Editing a helical minibinder against ArsD

An isoleucine surrounded by acidic side chains marks the binding site on ArsD, the trans-acting repressor of the arsenical resistance operon from Eubacterium. What this document says about structures and binding comes from computational prediction, not measurement.

Target sequence: MKDETKFEIYEPARMTNEQKEQLRKITPLLDALIERDYSISIFNFATDEEEFLDHPIIGQALIMEGEGLLPITLINGEVKRMGTFPNNAEIGEWLQLNSEELLDILKVFREESGVGCSCGTCC

Starting binder, 84 residues: QQQQRRRRRYRSRRRRRRRREERTERVLSRIFRYIINIFILLLMTKSEEERRRLIRKLKRLIKLYLRLLRTRIRRIREERRRRQ

In silico complex, binder last:
Amino acid sequence: MKDETKFEIYEPARMTNEQKEQLRKITPLLDALIERDYSISIFNFATDEEEFLDHPIIGQALIMEGEGLLPITLINGEVKRMGTFPNNAEIGEWLQLNSEELLDILKVFREESGVGCSCGTCC
Amino acid sequence: QQQQRRRRRYRSRRRRRRRREERTERVLSRIFRYIINIFILLLMTKSEEERRRLIRKLKRLIKLYLRLLRTRIRRIREERRRRQ
């Protein structure tokens, strides 16, 4: 199952503040999935311009409409989202993560970030 | 075995340069075709608002084309200097 699902994000060279926040929210999940050998690829227009322009779907979008359609998320080569980053729930759904896997990954992220209660009471 | 590894590395780098050049040619050719198509549409459009939209697209694509072409020429010049 992991080998069959390819998750790709094509990022704009410049992001709005809203897009930066969206990306920050999903980055821990994406990093954890990469460590678990999921097929996660993230490309940025600033560093991978010719790969973007050569891509049959991404390149046409950029040539005809410009960067405004980015970010674009592909699952197995199919466009699933344009203009915004997906959230953690959508990523879990598209990669067919069961509820226990998703909760375990998010639980580890919460503990690592130090967002938990430091005094022994929940915030 | 050291000579074999050097020959493999040299051929691998040559193949990578060839693939990059082929990609750059594909990209430039695709952009050029879009430029031509927009120019043809400009000859046919009657709406001044659509004409302005097409001109904005055309300017953007010509800028992109020239920037990529300049980058390609710079890479070719750099390669020639390294071989001297």
């Amino acid at each position: 199952m992991k080998d069959e699902t390819k998750f790709e994000i094509y990022e704009p060279a410049r992001m709005t503040n809203e897009q930066k926040e969206q990306l920050r929210k999903i980055t821990p999940l994406l990093d954890a999935l990469i460590e678990r050998d999921y097929s996660i690829s993230i490309f940025n227009f600033a560093t991978d311009e010719e790969e973007f322009l050569d891509h049959p779907i991404i390149g046409q979008a950029l040539i005809m409409e410009g960067e405004g359609l980015l970010p674009i998320t592909l699952i197995n080569g199919e466009v699933k989202r344009m203009g915004t980053f997906p959230n953690n729930a959508e990523i879990g759904e598209w990669l067919q993560l069961n509820s226990e896997e998703l909760l375990d990954i998010l639980k580890v992220f919460r503990e690592e970030s130090g967002v938990g209660c430091s005094c022994g009471t929940c915030c | 075995q050291q000579q074999q590894r050097r020959r493999r590395r040299y051929r691998s780098r040559r193949r990578r340069r060839r693939r990059r050049e082929e990609r750059t040619e594909r990209v430039l050719s695709r952009i050029f075709r879009y430029i031509i198509n927009i120019f043809i549409l400009l000859l046919m459009t009657k709406s001044e608002e659509e004409r302005r939209r097409l001109i904005r697209k055309l300017k953007r694509l010509i800028k992109l084309y020239l920037r990529l072409l300049r980058t390609r020429i710079r890479r070719i010049r750099e390669e020639r200097r390294r071989r001297q």

That isoleucine, target I63, lies in a helical stretch with L62, M64, E65 and E67. A neighbouring stretch carries L53 and the acids E49, E50, E51 and D54, and a loop supplies F45, A46 and T47. The starting binder presents two helices. Its I31, Y34 and L61 rest against target I63, while its R23, R26, R67 and R75 form salt bridges with the acids. Each mutant is made from, and compared with, the template, meaning the best design so far.

Mutant 1. The edit is T to R at position 71, in the binder's second helix. Predicted binding to the target: greatly improved. T71 has no lasting contact, whereas R71 forms salt bridges with target E49 and E50. Arginine's length and positive charge probably let it reach carboxylates that threonine cannot. This mutant becomes the template.

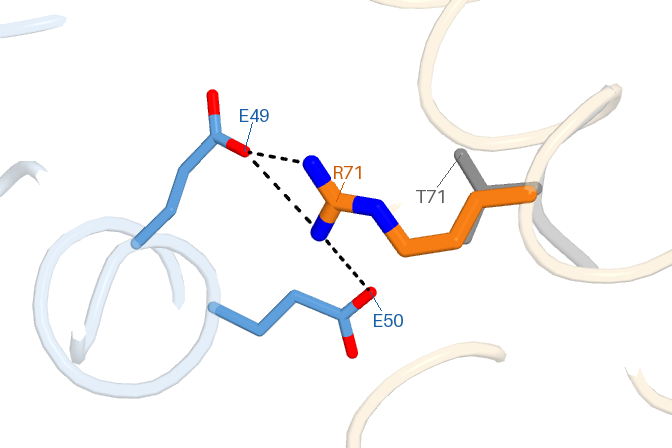
T to R at binder position 71 with target E49 and E50; in the close-ups the old side chain is gray, the new one orange and target residues blue. Throughout, dashed lines are the polar contacts of just the one model drawn; the text follows the consensus of the predictions, so the two can differ.

Mutant 2. The edits are R to Y at position 6 and I to Y at position 31, in the first helix, and L to Y at position 64, in the second. Per the model, they probably boost affinity a great deal. Position 6 stays clear of the target. I31 lies against target I63; Y31 keeps that contact, adds L53 and hydrogen-bonds to the L53 backbone. L64 touches only target L53, while Y64 spreads over F45, L53, L62 and E67 and hydrogen-bonds to the L62 backbone. Tyrosine seems suited to this patch, offering a broad ring for nonpolar side chains and a hydroxyl for exposed backbone, though no single edit can be credited. Binder R30 trades its bonds to the target's L53 and H55 backbone for a salt bridge with D54, which binder R26 gives up. All three edits enter the template.

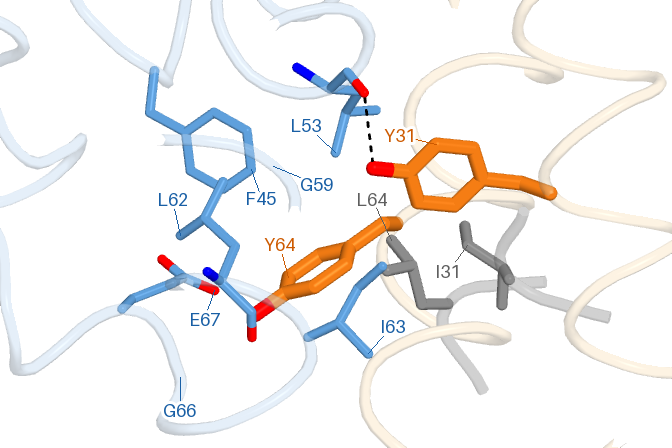
L to Y at position 64 and I to Y at position 31, with target F45, L53, G59, L62, I63, G66 and E67.

Mutant 3. The edit is R to V at position 60, in the second helix. In a word, the prediction is worse, and by a wide margin. R60 hydrogen-bonds to the backbone of target I63, M64 and E65 and lies along E65 and G66. V60 merely touches I63, and binder Y64 loses its bond to target L62. Arginine likely caps the carbonyls at the end of this target helix, which valine's side chain cannot do. R60 stays.

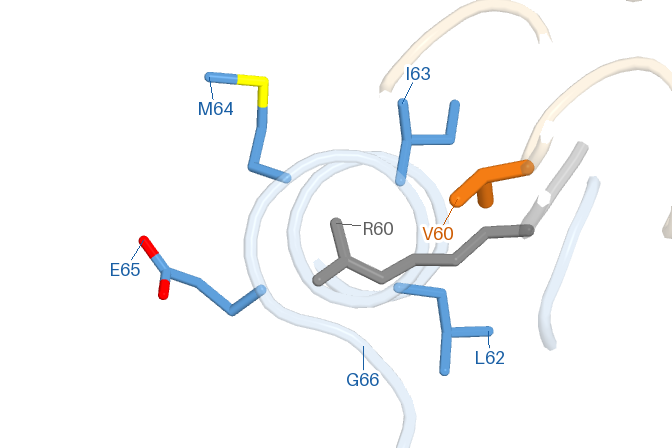
R to V at position 60, with target L62, I63, M64, E65 and G66.

Mutant 4. The edit is R to S at position 8, early in the first helix. Predicted binding: essentially unchanged. Neither residue engages the target, so this charge appears dispensable. The template is kept.

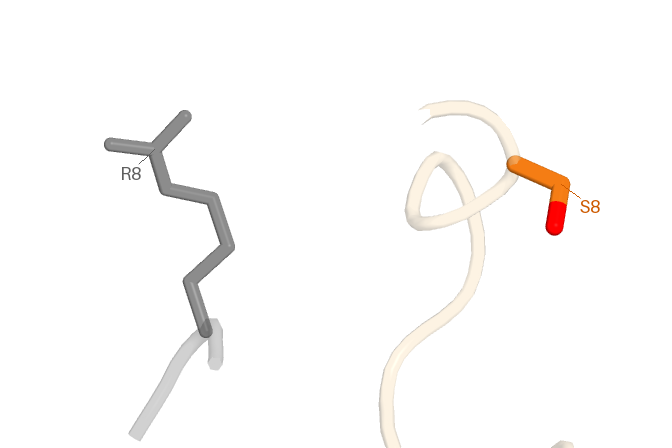
R to S at position 8, with the old binder laid onto the new pose and no target residue near enough to draw.

Mutant 5. The edit is R to A at position 77, late in the second helix. Per the model, it probably does not alter affinity. Neither side chain holds a contact, which suggests that positive charge matters little where it has no partner. The edit is not carried forward.

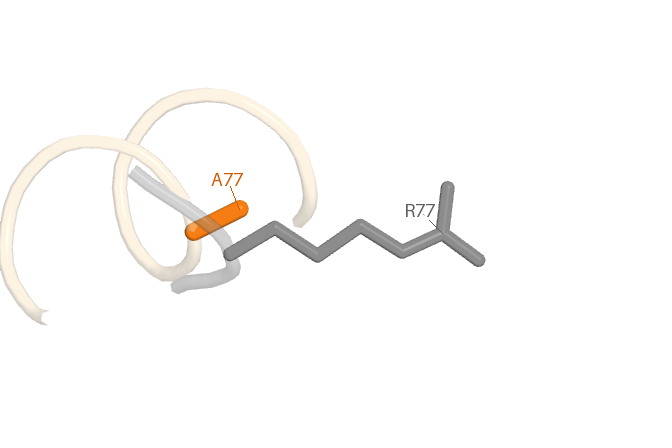
R to A at position 77, with no target residue near enough to draw.

Mutant 6. The edits are Y to L at position 34, R to F at position 60 and K to R at position 63. The short verdict from the prediction: much worse. In the template, binder Y34 rests on target I63, R60 bonds to the target backbone, and binder K63 pairs with target E67. The mutant has no reliable modelled placement, so its contacts cannot be read. Phenylalanine cannot replace R60's hydrogen bonds, which fits mutant 3, but the other edits may contribute. The template stands.

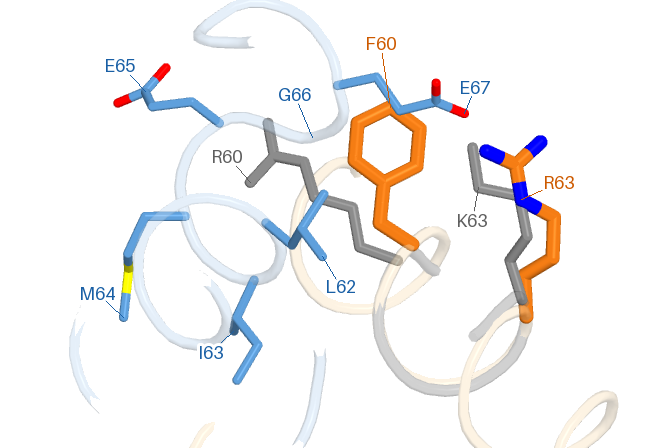
R to F at position 60 and K to R at position 63, with target L62, I63, M64, E65, G66 and E67.

Mutant 7. The edit is T to A at position 24, in the first helix. Predicted binding: reduced. T24 sits against target E50 and hydrogen-bonds to it, while A24 only grazes it. Binder R23 and L68 also lose their packing on E50. The small hydroxyl-bearing side chain may help seat this glutamate between the binder's helices. T24 stays.

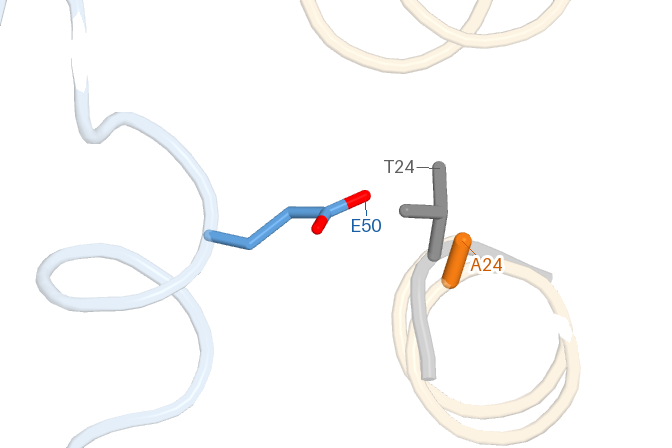
T to A at position 24, with target E50.

Mutant 8. The edits are N to I at position 37, K to I at position 57 and R to S at position 71. Per the model, they probably lower affinity. Position 37 has no steady contact either way. K57 touches target I63 and M64, and I57 keeps only M64. In this template, R71 pairs with target E49, lies against T47 and hydrogen-bonds to the backbone of A46 and T47; S71 offers just a hydrogen bond to E50. The binder shifts, and its R23 loses the salt bridge to target E51. Losing R71's reach is a plausible cause given mutant 1, although it is not isolated here. None of the edits is kept.

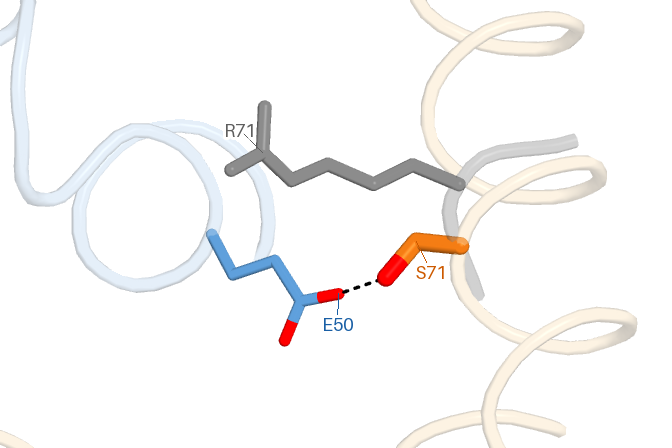
R to S at position 71, with target E50 and the old binder laid onto the new pose.

Mutant 9. The edits are Y to N at position 10, R to A at position 52 and L to I at position 68. Summed up in a word, the prediction is neutral. Positions 10 and 52 do not engage the target. I68, in the second helix, retains L68's contacts with target E50 and L53 and adds E49. Nearby contacts rearrange, with binder R67 gaining a salt bridge to target E49 and binder K63 losing one to E67. Either aliphatic side chain seems to fit. The template is unchanged.

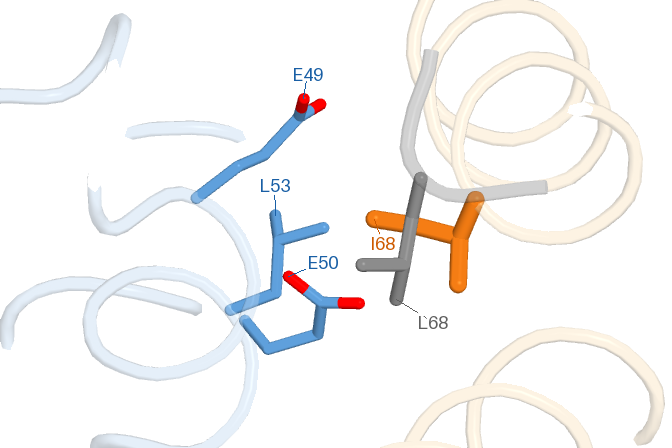
L to I at position 68, with target E49, E50 and L53.

Mutant 10. The edit is R to L at position 30, in the first helix. Predicted binding: sharply reduced. R30 forms a salt bridge with target D54, whereas L30 just brushes P56. The binder moves, and its T24 loses the hydrogen bond to target E50. New contacts, including a salt bridge from binder R20 to target E51, do not compensate. The pairing of R30 with D54 probably helps hold the first helix in register, so R30 stays.

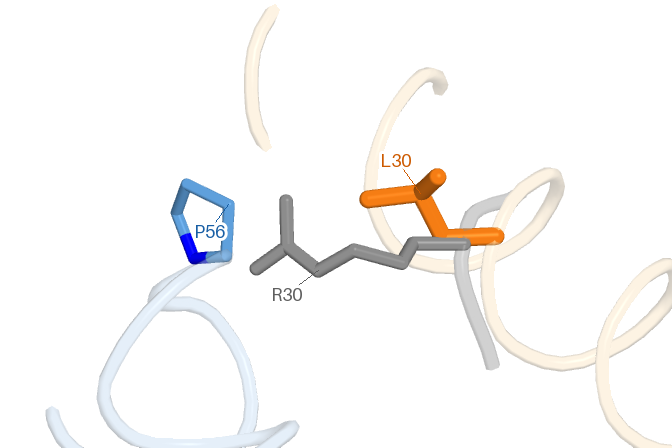
R to L at position 30, with target P56 and the old binder laid onto the new pose.

Mutant 11. The edits are R to S at position 8, R to A at position 9 and K to A at position 57. Per the model, they probably leave affinity about where it is. Positions 8 and 9 are off the interface. A57, in the second helix, still touches target I63 and M64, so lysine's charge and length appear unnecessary. That makes position 57 a less likely culprit in mutant 8, though bulkier isoleucine could behave differently. The template is retained.

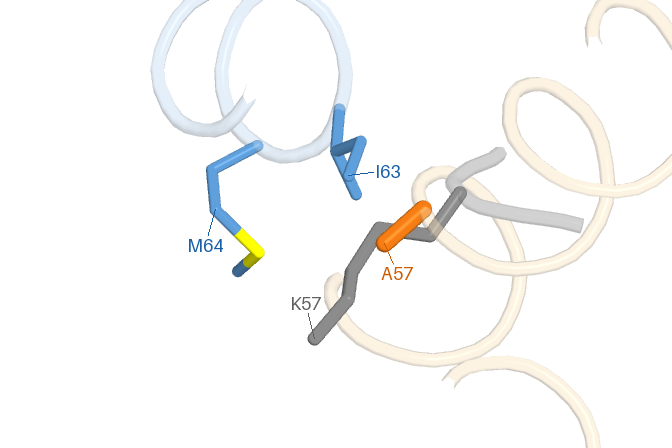
K to A at position 57, with target I63 and M64.

Mutant 12. The edit is Q to P at position 3. One word for the predicted effect: neutral. Neither residue contacts the target, and proline is often tolerated in the first turn of a helix. The edit is not adopted.

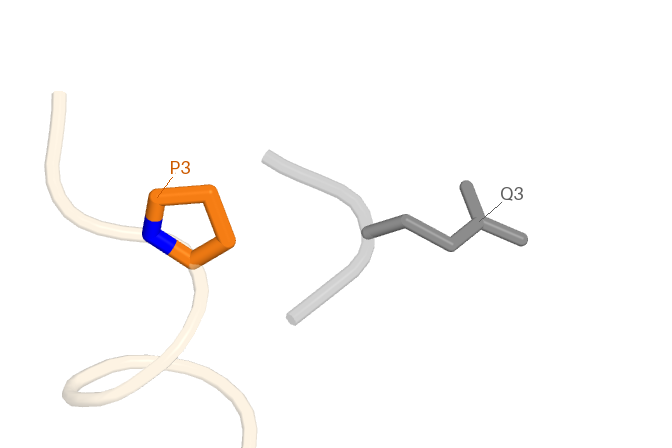
Q to P at position 3, with the old binder laid onto the new pose and no target residue near enough to draw.

Mutant 13. The edits are T to K at position 24, R to T at position 60 and Y to E at position 64. Predicted binding: greatly reduced. The model finds no dependable arrangement for the complex. The edits remove the hydroxyl that meets target E50, the arginine that bonds to the I63 to E65 backbone, and the ring that covers F45, L53 and L62. Glutamate would also bring negative charge near target E67. Any of these could hurt, and their shares cannot be separated. The template stands.

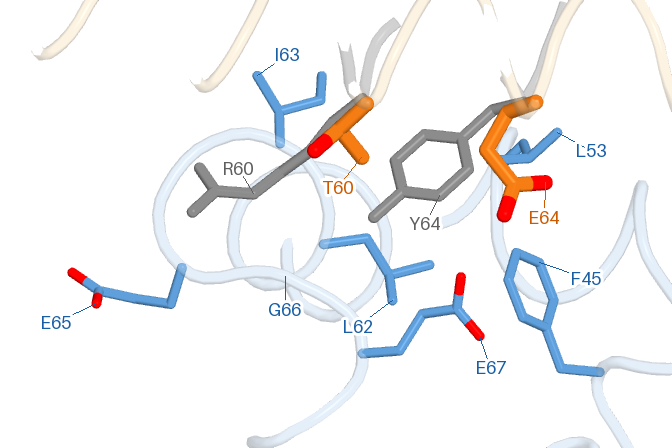
Y to E at position 64 and R to T at position 60, with target F45, L53, L62, I63, E65, G66 and E67 and the mutant laid onto the template's pose.

Mutant 14. The edits, all in the second helix, are L to M at position 61, R to N at position 71 and R to K at position 75. Per the model, they probably lower affinity substantially. M61 still meets target I63, and K75 preserves the salt bridge to E50. N71, however, has only a hydrogen bond to target E49 in place of R71's salt bridge and loop contacts. The binder shifts, gaining contacts from its R13 to target F43 and D48 while its K63 and Y64 lose E67. Position 71 is again the likeliest explanation, without being isolated. The edits are dropped.

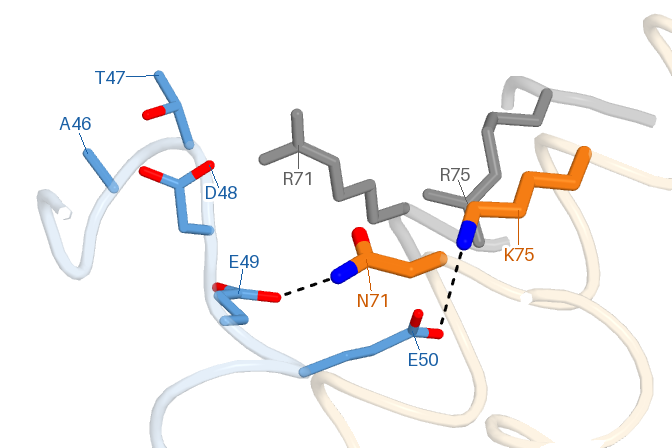
R to N at position 71 and R to K at position 75, with target A46, T47, D48, E49 and E50.

Mutant 15. The edit is R to H at position 75. In a word, the computed result is worse. R75 pairs with target E50, while H75 holds no contact. The pose changes, and binder K63 and Y64 again lose target E67. Histidine is shorter and mostly uncharged at neutral pH, so it probably cannot sustain the salt bridge that both arginine and lysine make. R75 stays.

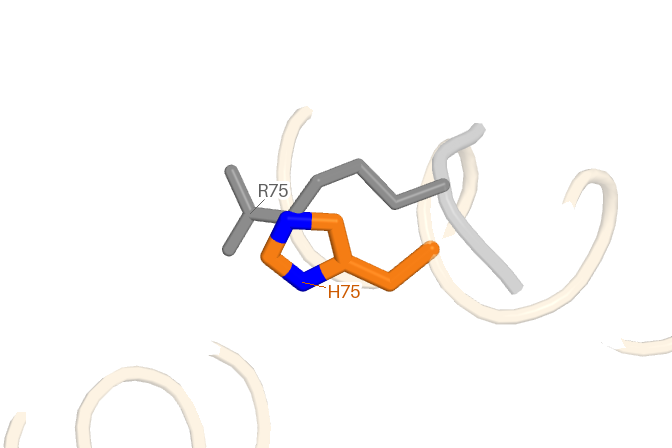
R to H at position 75, with the old binder laid onto the new pose and no target residue near enough to draw.

Mutant 16. The edit is L to I at position 61. Predicted binding: about the same. Both side chains rest against target I63, suggesting that this spot accepts nonpolar residues of similar size. The template is kept.

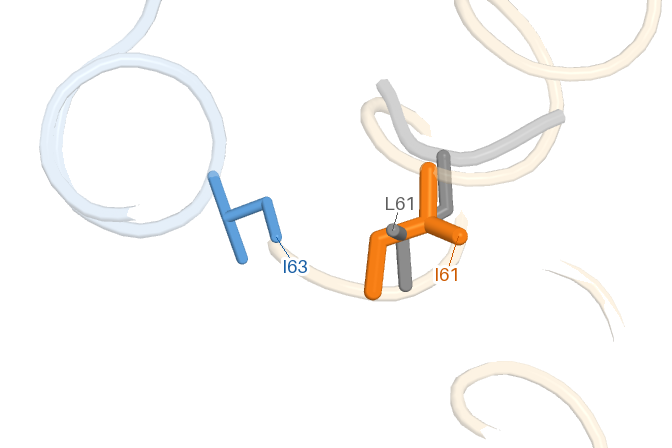
L to I at position 61, with target I63.

The best design is mutant 2, which carries R at position 71 and Y at positions 6, 31 and 64. Its interface is modelled with confidence, and it is predicted to bind far better than the starting binder.

Final sequence: QQQQRYRRRYRSRRRRRRRREERTERVLSRYFRYIINIFILLLMTKSEEERRRLIRKLKRLIKYYLRLLRRRIRRIREERRRRQ

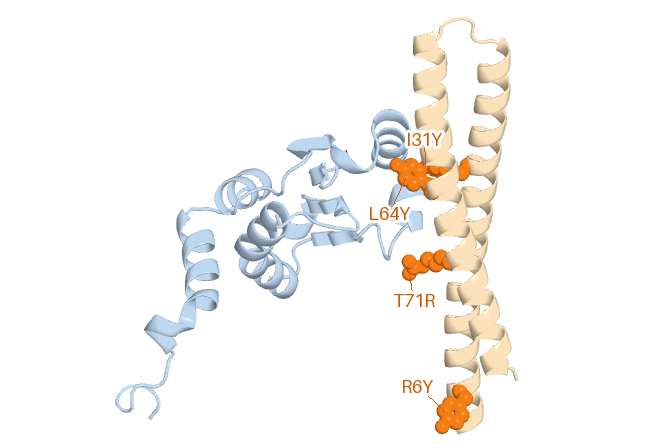
The whole final complex, with the target pale blue, the binder pale orange and side chains that differ from the start as orange spheres.

For this target, the predictions favor a nonpolar centre ringed by well-placed positive charges. Over target F45, L53, L62 and I63, they favor tyrosines at binder positions 31 and 64, tested as a set with Y6, supported by Y34 and by leucine or isoleucine at 61 and 68. Around that centre they favor arginine at binder position 60 for the target's I63 to E65 backbone, at 30 for D54, and at 71 for E49 and the A46 and T47 loop. Target E50 is best served by a long cationic residue at binder position 75 and threonine at 24. The predictions argue against short or uncharged replacements for those arginines, against removing the hydroxyl at 24 and, less certainly, against an acid at 64. Binder position 57 tolerates alanine, and the edits at 3, 8, 9, 10, 52 and 77 make little predicted difference.